The target is a cytochrome b5 heme-binding domain-containing protein from unclassified Klosneuvirinae.

Target sequence: MKMRSFTLDEVKVHNGEKDCWIVIRDFVYDVTEFLELHPGGKEVLLKCGGTDCTGEFEEIMHSDAAEKLMEKYLVGRYSRLVVKEVEED

Starting nanobody, numbered sequentially along the chain: QVQLVESGGGSVQPGGSLRLSCVVSGYTVSNLIVGWFRQVPGKGLEWVSGIYVPVGDTYYADSVKGRFTISQDNAKNTVYLQMNSLKPEDTAMYYCAALPTTGGSVLSRTYWGKGTQVTVSS

This is the structural model for those sequences.
Amino acid sequence: MKMRSFTLDEVKVHNGEKDCWIVIRDFVYDVTEFLELHPGGKEVLLKCGGTDCTGEFEEIMHSDAAEKLMEKYLVGRYSRLVVKEVEED
Amino acid sequence: QVQLVESGGGSVQPGGSLRLSCVVSGYTVSNLIVGWFRQVPGKGLEWVSGIYVPVGDTYYADSVKGRFTISQDNAKNTVYLQMNSLKPEDTAMYYCAALPTTGGSVLSRTYWGKGTQVTVSS
Repeated sequence: MKMRSFTLDEVKVHNGEKDCWIVIRDFVYDVTEFLELHPGGKEVLLKCGGTDCTGEFEEIMHSDAAEKLMEKYLVGRYSRLVVKEVEED
Repeated sequence: QVQLVESGGGSVQPGGSLRLSCVVSGYTVSNLIVGWFRQVPGKGLEWVSGIYVPVGDTYYADSVKGRFTISQDNAKNTVYLQMNSLKPEDTAMYYCAALPTTGGSVLSRTYWGKGTQVTVSS
């Protein structure tokens, strides 16, 4: 399935209690509605808001439960392309 | 299967204390984030407190700071909520909930208990 890709600049503005996106591996998740339901409190997710927090979440990407949750919160793919210079060739 | 069973609810006068227990089966509590939520009928769930069991870090909603203490006993696979200085507004159904800590919290299934009633009234 083809889905939209998001850059860091697009993700980083989603960093508050009313609009919180996180990046895990190659995917962007809108976790705004989960903030109030996180058993450890919303601050752990808010610290990751607008950022790549793959290290905090890495192991769960391989379970059937993770696949269901991906569908619920997933908004797109994350682009890690870092353009230092204009592409010439 | 992971199961969570709450106990320790009951009725108490304002200013009293109760200790809730959340017993976990089917998973070691030492790999969980465990939290307490509460719900008054007709209102949404309110997060109360959480503990990151692997490291022991604890967190509290502002409304309960200084009155409630969350703790763990890994040998009993149990998380506790000590509730002191109880007020009528603490009356609610209390639920424990848990997420695996390895690999993160948002992409794990949250497991919920069935709840235990706490009633604070004269």

All structures and binding outcomes here are computer predictions, not measurements.

The first variant carries p.Ser108Pro in the binder's CDR3, where serine only grazes target Leu69. With this mutation, the binder likely ranks far above the starting design, and it becomes the best design so far. Pro108 rests against target Ala65, Lys68 and Leu69, and the pose shifts: binder Ile33 reaches target Ile60, while binder Val106 and Leu107 give up some contacts. Proline probably offers this helix a compact nonpolar surface while stiffening the binder's loop.

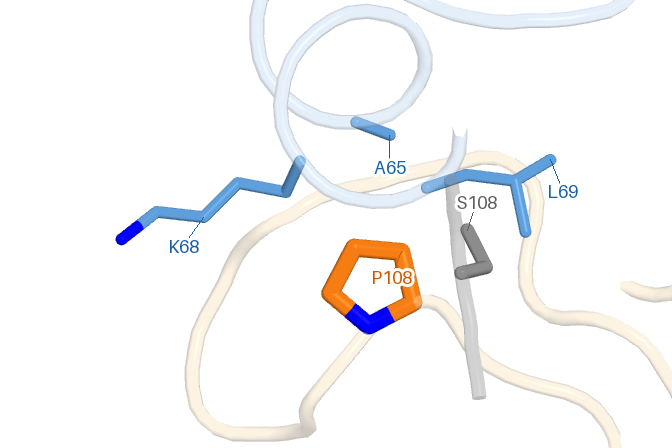
Close-up of p.Ser108Pro by target Ala65, Lys68 and Leu69, with the old binder laid onto the new pose (old side chain gray, new orange, target residues blue). Dashes in these pictures mark polar contacts in a single prediction; the text goes by what most predictions agree on, which may be fewer bonds.

Next comes p.Gly35Tyr/p.Tyr52Ser. Gly35 in CDR1 brushes target Pro39, while Tyr52 in CDR2 contacts target His38, Gly40, Val44 and Ile60 and hydrogen-bonds to the Gly40 backbone. Introduce both and what you get is a steep decline in predicted binding. No reliable docking emerges. Crowding at position 35 or losing the ring at 52 could be responsible.

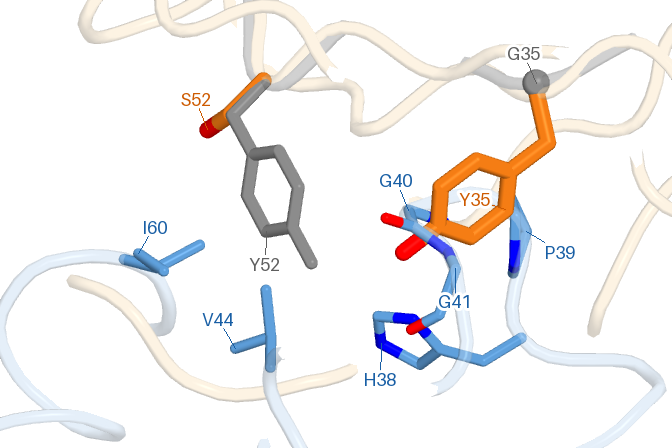
p.Gly35Tyr/p.Tyr52Ser laid onto the earlier pose, near target His38 to Gly41, Val44 and Ile60.

The mutation p.Gly50Leu replaces a CDR2 glycine that lightly touches target Pro39 and Gly40. With the best design so far as the baseline, it sharply lowers predicted affinity. The model cannot place the binder with confidence, which suggests that the target's loop needs the space glycine leaves open.

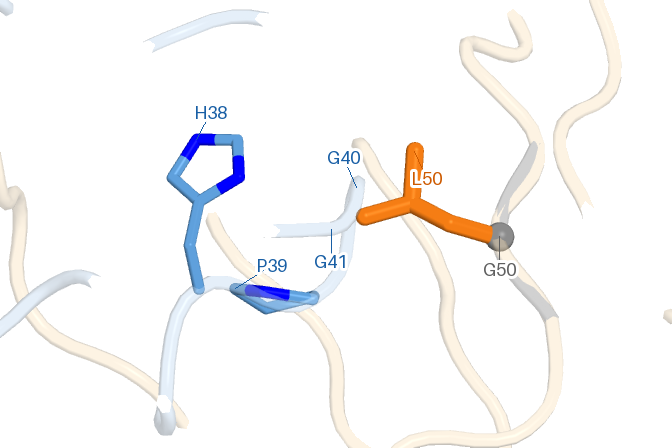
p.Gly50Leu laid onto the earlier pose, beside target His38 to Gly41.

In CDR3, p.Ala97Gly/p.Gly104Pro changes an alanine lying against target Pro39 and a glycine with no lasting target contact. Should both be made, recognition of the target is expected to deteriorate badly. The complex has no dependable arrangement. One mutation removes a methyl group from the interface and the other restricts the backbone, and either could matter.

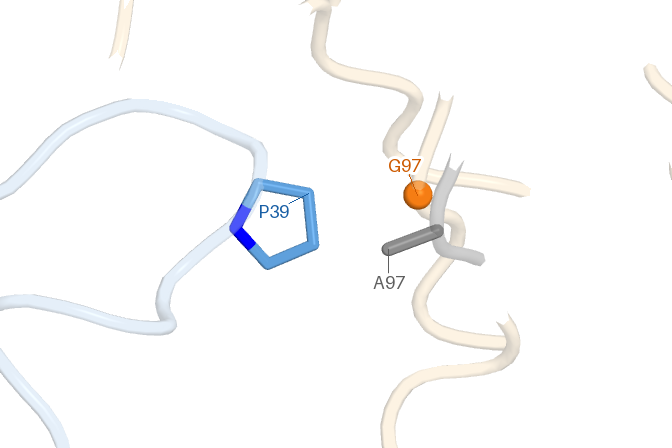
p.Ala97Gly with target Pro39.

Also in CDR3 is p.Arg109Glu/p.Thr110Val. Arg109 skims target Leu69, and Thr110 skims target Phe34 and Pro39. Our model suggests that the pair enhances recognition, so it is carried forward. Glu109 remains peripheral, but Val110 settles against Phe34 and Pro39, although binder Tyr52 loses its hydrogen bond and Ala97 its Pro39 contact. Trading a hydroxyl for a methyl plausibly suits this nonpolar patch, but the charge reversal may also contribute.

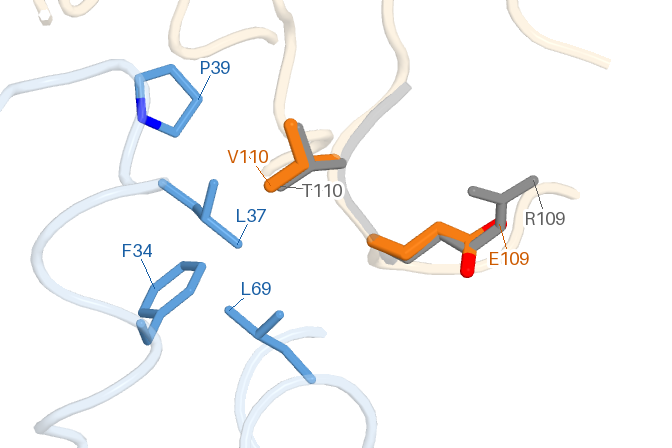
p.Arg109Glu/p.Thr110Val with target Phe34, Leu37, Pro39 and Leu69.

The variant p.Ile33Leu/p.Pro108Ser alters a CDR1 isoleucine that contacts target His38, Pro39 and Ile60, and removes the proline from target Ala65, Lys68 and Leu69. With these mutations, the binder likely ranks far below the best design so far. The pose moves, Leu33 meets target Pro39 and Gly40, and Ser108 makes only glancing contacts. Undoing the proline could explain the drop, so leucine's own effect is unknown.

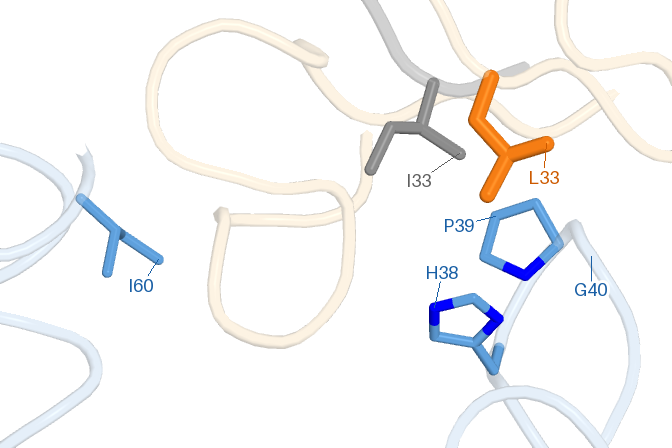
p.Ile33Leu with target His38, Pro39, Gly40 and Ile60.

In CDR2, p.Gly50Ile/p.Tyr59Arg changes the glycine beside target Pro39 and Gly40 and a tyrosine that just reaches Gly40. Introduce them and the result is a large decline in predicted binding. No convincing complex forms in the model. Isoleucine may crowd the target's loop as leucine seemed to, though the arginine is not tested separately.

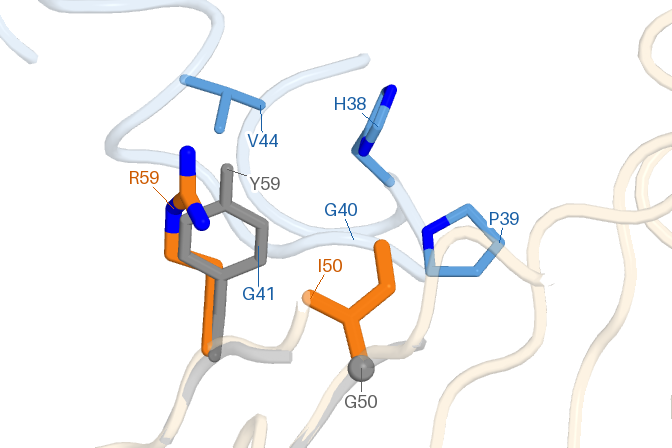
p.Gly50Ile/p.Tyr59Arg laid onto the earlier pose, near target His38 to Gly41 and Val44.

With p.Gly35Trp/p.Val110Phe, aromatic rings replace the glycine near target Pro39 and the valine against target Phe34 and Pro39. Taking the best design so far as the baseline, the pair greatly lowers computed affinity. The binder's placement becomes uncertain. Both mutations add bulk around the same target proline, probably more than fits.

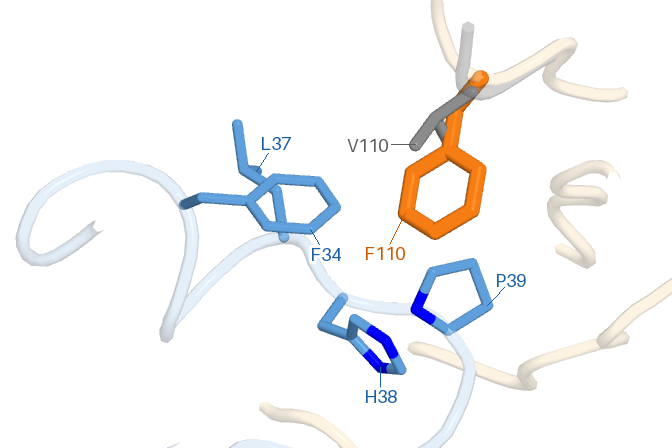
p.Gly35Trp/p.Val110Phe laid onto the earlier pose, by target Phe34, Leu37, His38 and Pro39.

The single mutation p.Gly35Gln puts a flexible, polar side chain on the glycine bordering target Pro39. Should it be made, recognition is predicted to deteriorate severely. The model finds no trustworthy binding mode. Because this mutation stands alone, it shows that position 35 is itself sensitive, probably for lack of room. A faint contact need not mean there is a gap to fill.

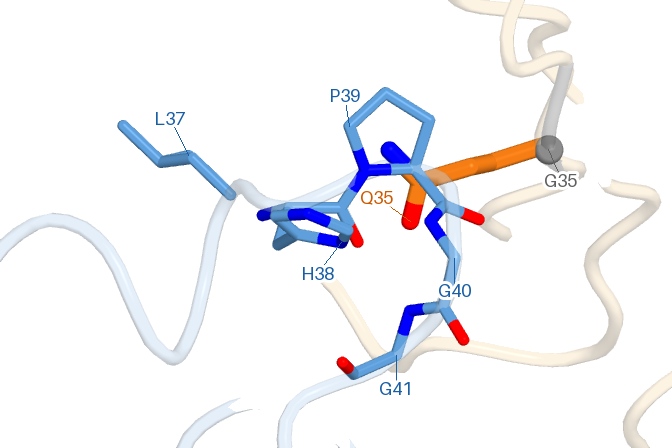
p.Gly35Gln laid onto the earlier pose, next to target Leu37 to Gly41.

The pair p.Tyr59Trp/p.Leu99Tyr enlarges the tyrosine at the edge of target Gly40 and a CDR3 leucine that contacts target Pro39, Met61 and Leu69. Our model suggests that it strongly hinders recognition. No clear docking results. A rigid ring with a hydroxyl may suit leucine's nonpolar surroundings poorly, but the tryptophan could also be responsible.

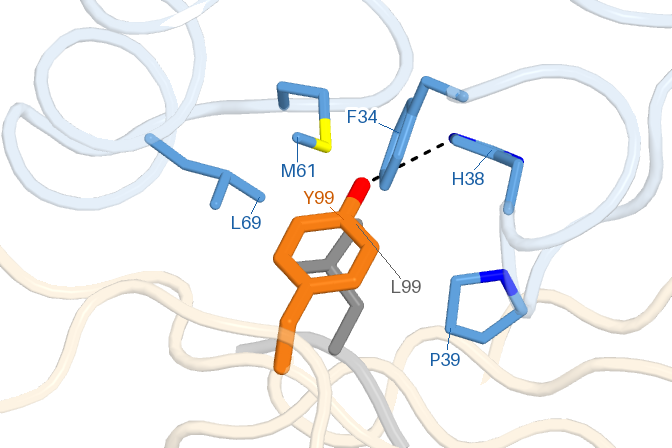
p.Leu99Tyr with target Phe34, His38, Pro39, Met61 and Leu69.

Next is p.Thr101Leu/p.Pro108Trp. In CDR3, Thr101 leans on target Ile60 and forms a backbone-to-backbone hydrogen bond with target His62, while Pro108 sits on its helix. With both mutations, the binder likely ranks far below the best design so far. Leu101 only brushes target Glu59 and Ile60, without the hydrogen bond, and Trp108 lies against target Phe34, Leu69 and Tyr73. These new contacts apparently cannot replace the original fit.

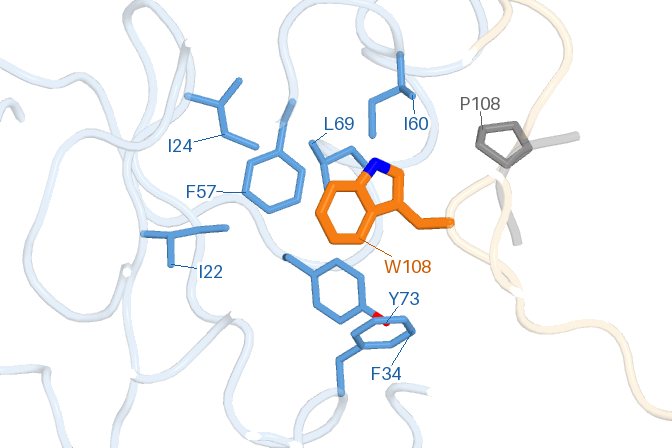
p.Pro108Trp with the old binder laid onto the new pose, among target residues including Phe34, Leu69 and Tyr73.

The variant p.Thr101Ile/p.Gly103Asp changes the same threonine at target Ile60 and His62, plus a CDR3 glycine just touching target Ala65. Introduce the two and you get a major decline in modelled binding. Ile101 contacts target Ile60 and Met61, but the His62 bond disappears and binder Ile33 leaves Ile60. Asp103 still only grazes Ala65. Either mutation might disturb the loop shape that aligns the two backbones.

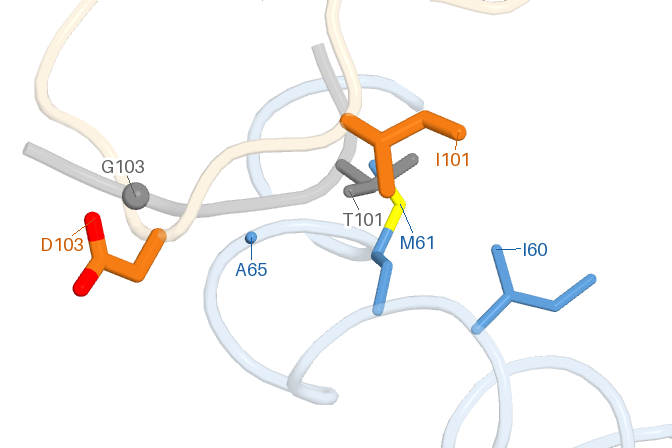
p.Thr101Ile/p.Gly103Asp with target Ile60, Met61 and Ala65.

In p.Thr101Ser/p.Pro108Ser, serines replace the threonine bonded to target His62 and the proline on target Ala65, Lys68 and Leu69. Against the best design so far, this lowers predicted affinity by a wide margin. The pose shifts, Ser101 has no persistent target contact, and binder Ile33 and Tyr52 both lose target Ile60. Threonine's methyl may matter, but the missing proline confounds that reading.

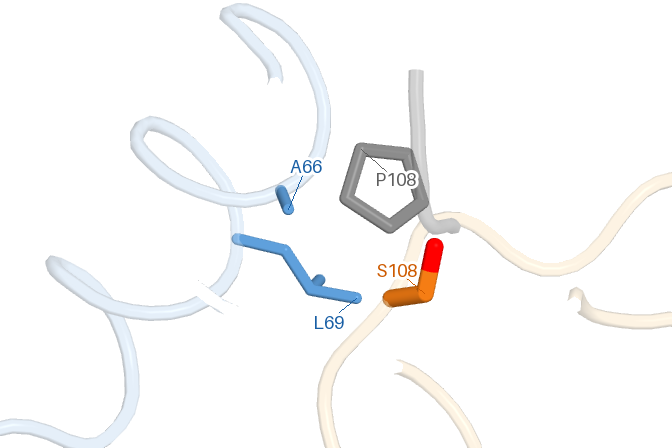
p.Pro108Ser with the old binder laid onto the new pose, near target Ala66 and Leu69.

The pair p.Gly35Phe/p.Tyr59Ile changes residues in slight contact with target Pro39 and Gly40, respectively. Should both be made, recognition is expected to deteriorate markedly. The model settles on no credible pose. Crowding at position 35 would again be enough to explain this, so little is learned about position 59.

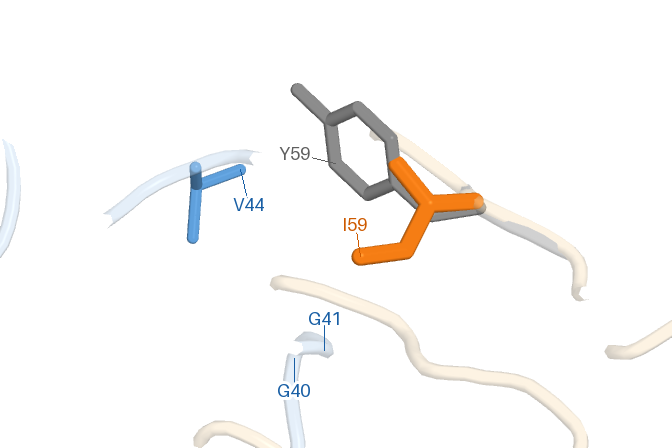
p.Tyr59Ile laid onto the earlier pose, near target Gly40, Gly41 and Val44.

The mutation p.Leu107Ile swaps a CDR3 leucine that has no steady hold on the target in this design. Our model suggests that it leaves recognition about the same, and it is not kept. Isoleucine makes no stable contact either, as fits a conservative change away from the interface.

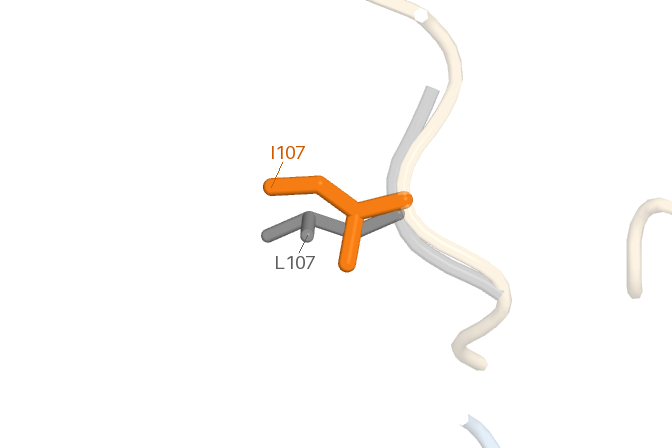
p.Leu107Ile, with no target residue close enough to draw.

With p.Gly35Glu/p.Tyr52Pro, the mutations fall on the glycine next to target Pro39 and the tyrosine spanning target His38, Gly40, Val44 and Ile60. This binder likely ranks far below the best design so far. Its position on the target is unresolved. Glutamate would bring bulk and charge to a seemingly tight spot, while proline removes the aromatic ring and may distort CDR2.

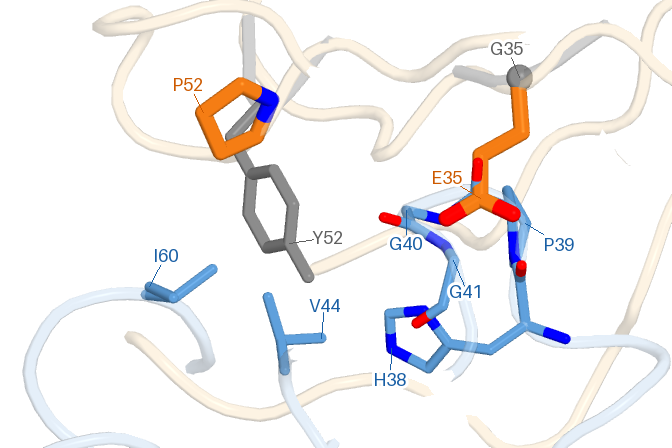
p.Gly35Glu/p.Tyr52Pro laid onto the earlier pose, near target His38 to Gly41, Val44 and Ile60.

The variant p.Ala98Val/p.Pro108Ser changes a CDR3 alanine that skims target Pro39, along with the proline on the target's helix. Introduce these and predicted binding declines steeply. Val98 gets no better purchase on Pro39, Ser108 touches the target only lightly, and the pose shifts, taking binder Ile33 off target Ile60. That contact is lost whenever serine returns to position 108, suggesting that proline helps position the whole binder.

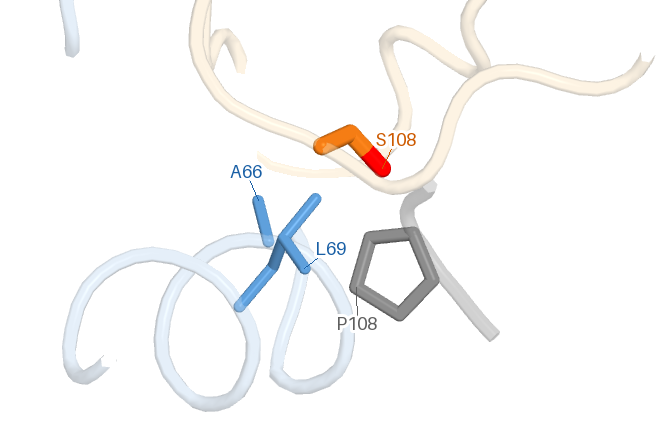
p.Pro108Ser with the old binder laid onto the new pose, beside target Ala66 and Leu69.

The pair p.Leu32Ala/p.Val53Thr changes residues in CDR1 and CDR2, neither in regular contact with the target. With the best design so far as the baseline, it raises predicted affinity and is kept. Neither new side chain engages the target, but neighboring binder Tyr52 gains a hydrogen bond to the target's Glu59 backbone and leaves Gly40. The effect may be indirect, and the contacts do not show which mutation drives it.

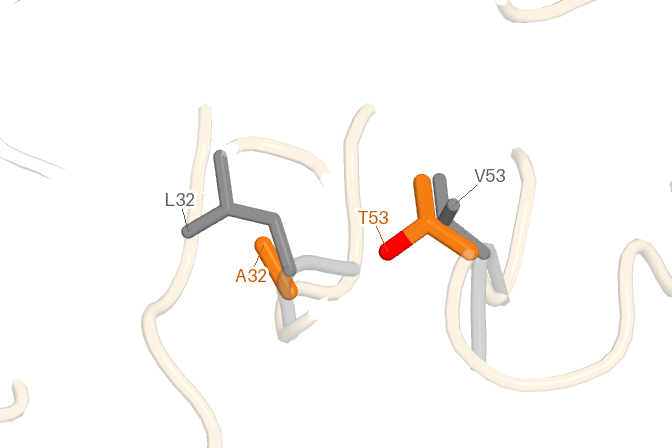
p.Leu32Ala/p.Val53Thr, with no target residue near enough to draw.

The best design overall carries p.Leu32Ala/p.Val53Thr/p.Ser108Pro/p.Arg109Glu/p.Thr110Val. It is predicted to bind far better than the start, with moderate confidence in its interface.

Its sequence is: QVQLVESGGGSVQPGGSLRLSCVVSGYTVSNAIVGWFRQVPGKGLEWVSGIYTPVGDTYYADSVKGRFTISQDNAKNTVYLQMNSLKPEDTAMYYCAALPTTGGSVLPEVYWGKGTQVTVSS

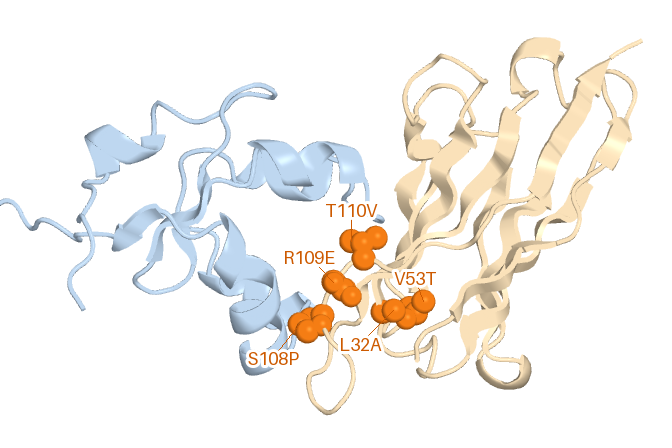
The whole final complex, with the target pale blue, the binder pale orange and side chains that differ from the start as orange spheres.

The predictions favor a close, largely nonpolar fit around the target's Pro39 loop. Binder Ile33, Leu99 and Val110 surround that proline together with framework Phe37 and Trp47, which also hydrogen-bonds to its backbone. Val110 additionally covers target Phe34. The framework pair is never varied, so its importance is inferred from contacts alone.

Around target Glu59 to His62, the favored design combines packing with hydrogen bonds to the target's backbone. Binder Tyr52 bonds to Glu59 and Ile60, and Thr101 rests on Ile60 and Met61 while pairing its backbone with His62. Against the helix bearing target Ala65, Lys68 and Leu69, the predictions favor proline at binder position 108, the clearest gain from a single mutation.

They also favor keeping glycine at binder positions 35 and 50, where every larger residue tried accompanies the loss of a dependable pose. Aromatic rings at 99, 108 or 110 and replacements for Tyr52 or Thr101 look best avoided too, though that evidence comes only from paired mutations.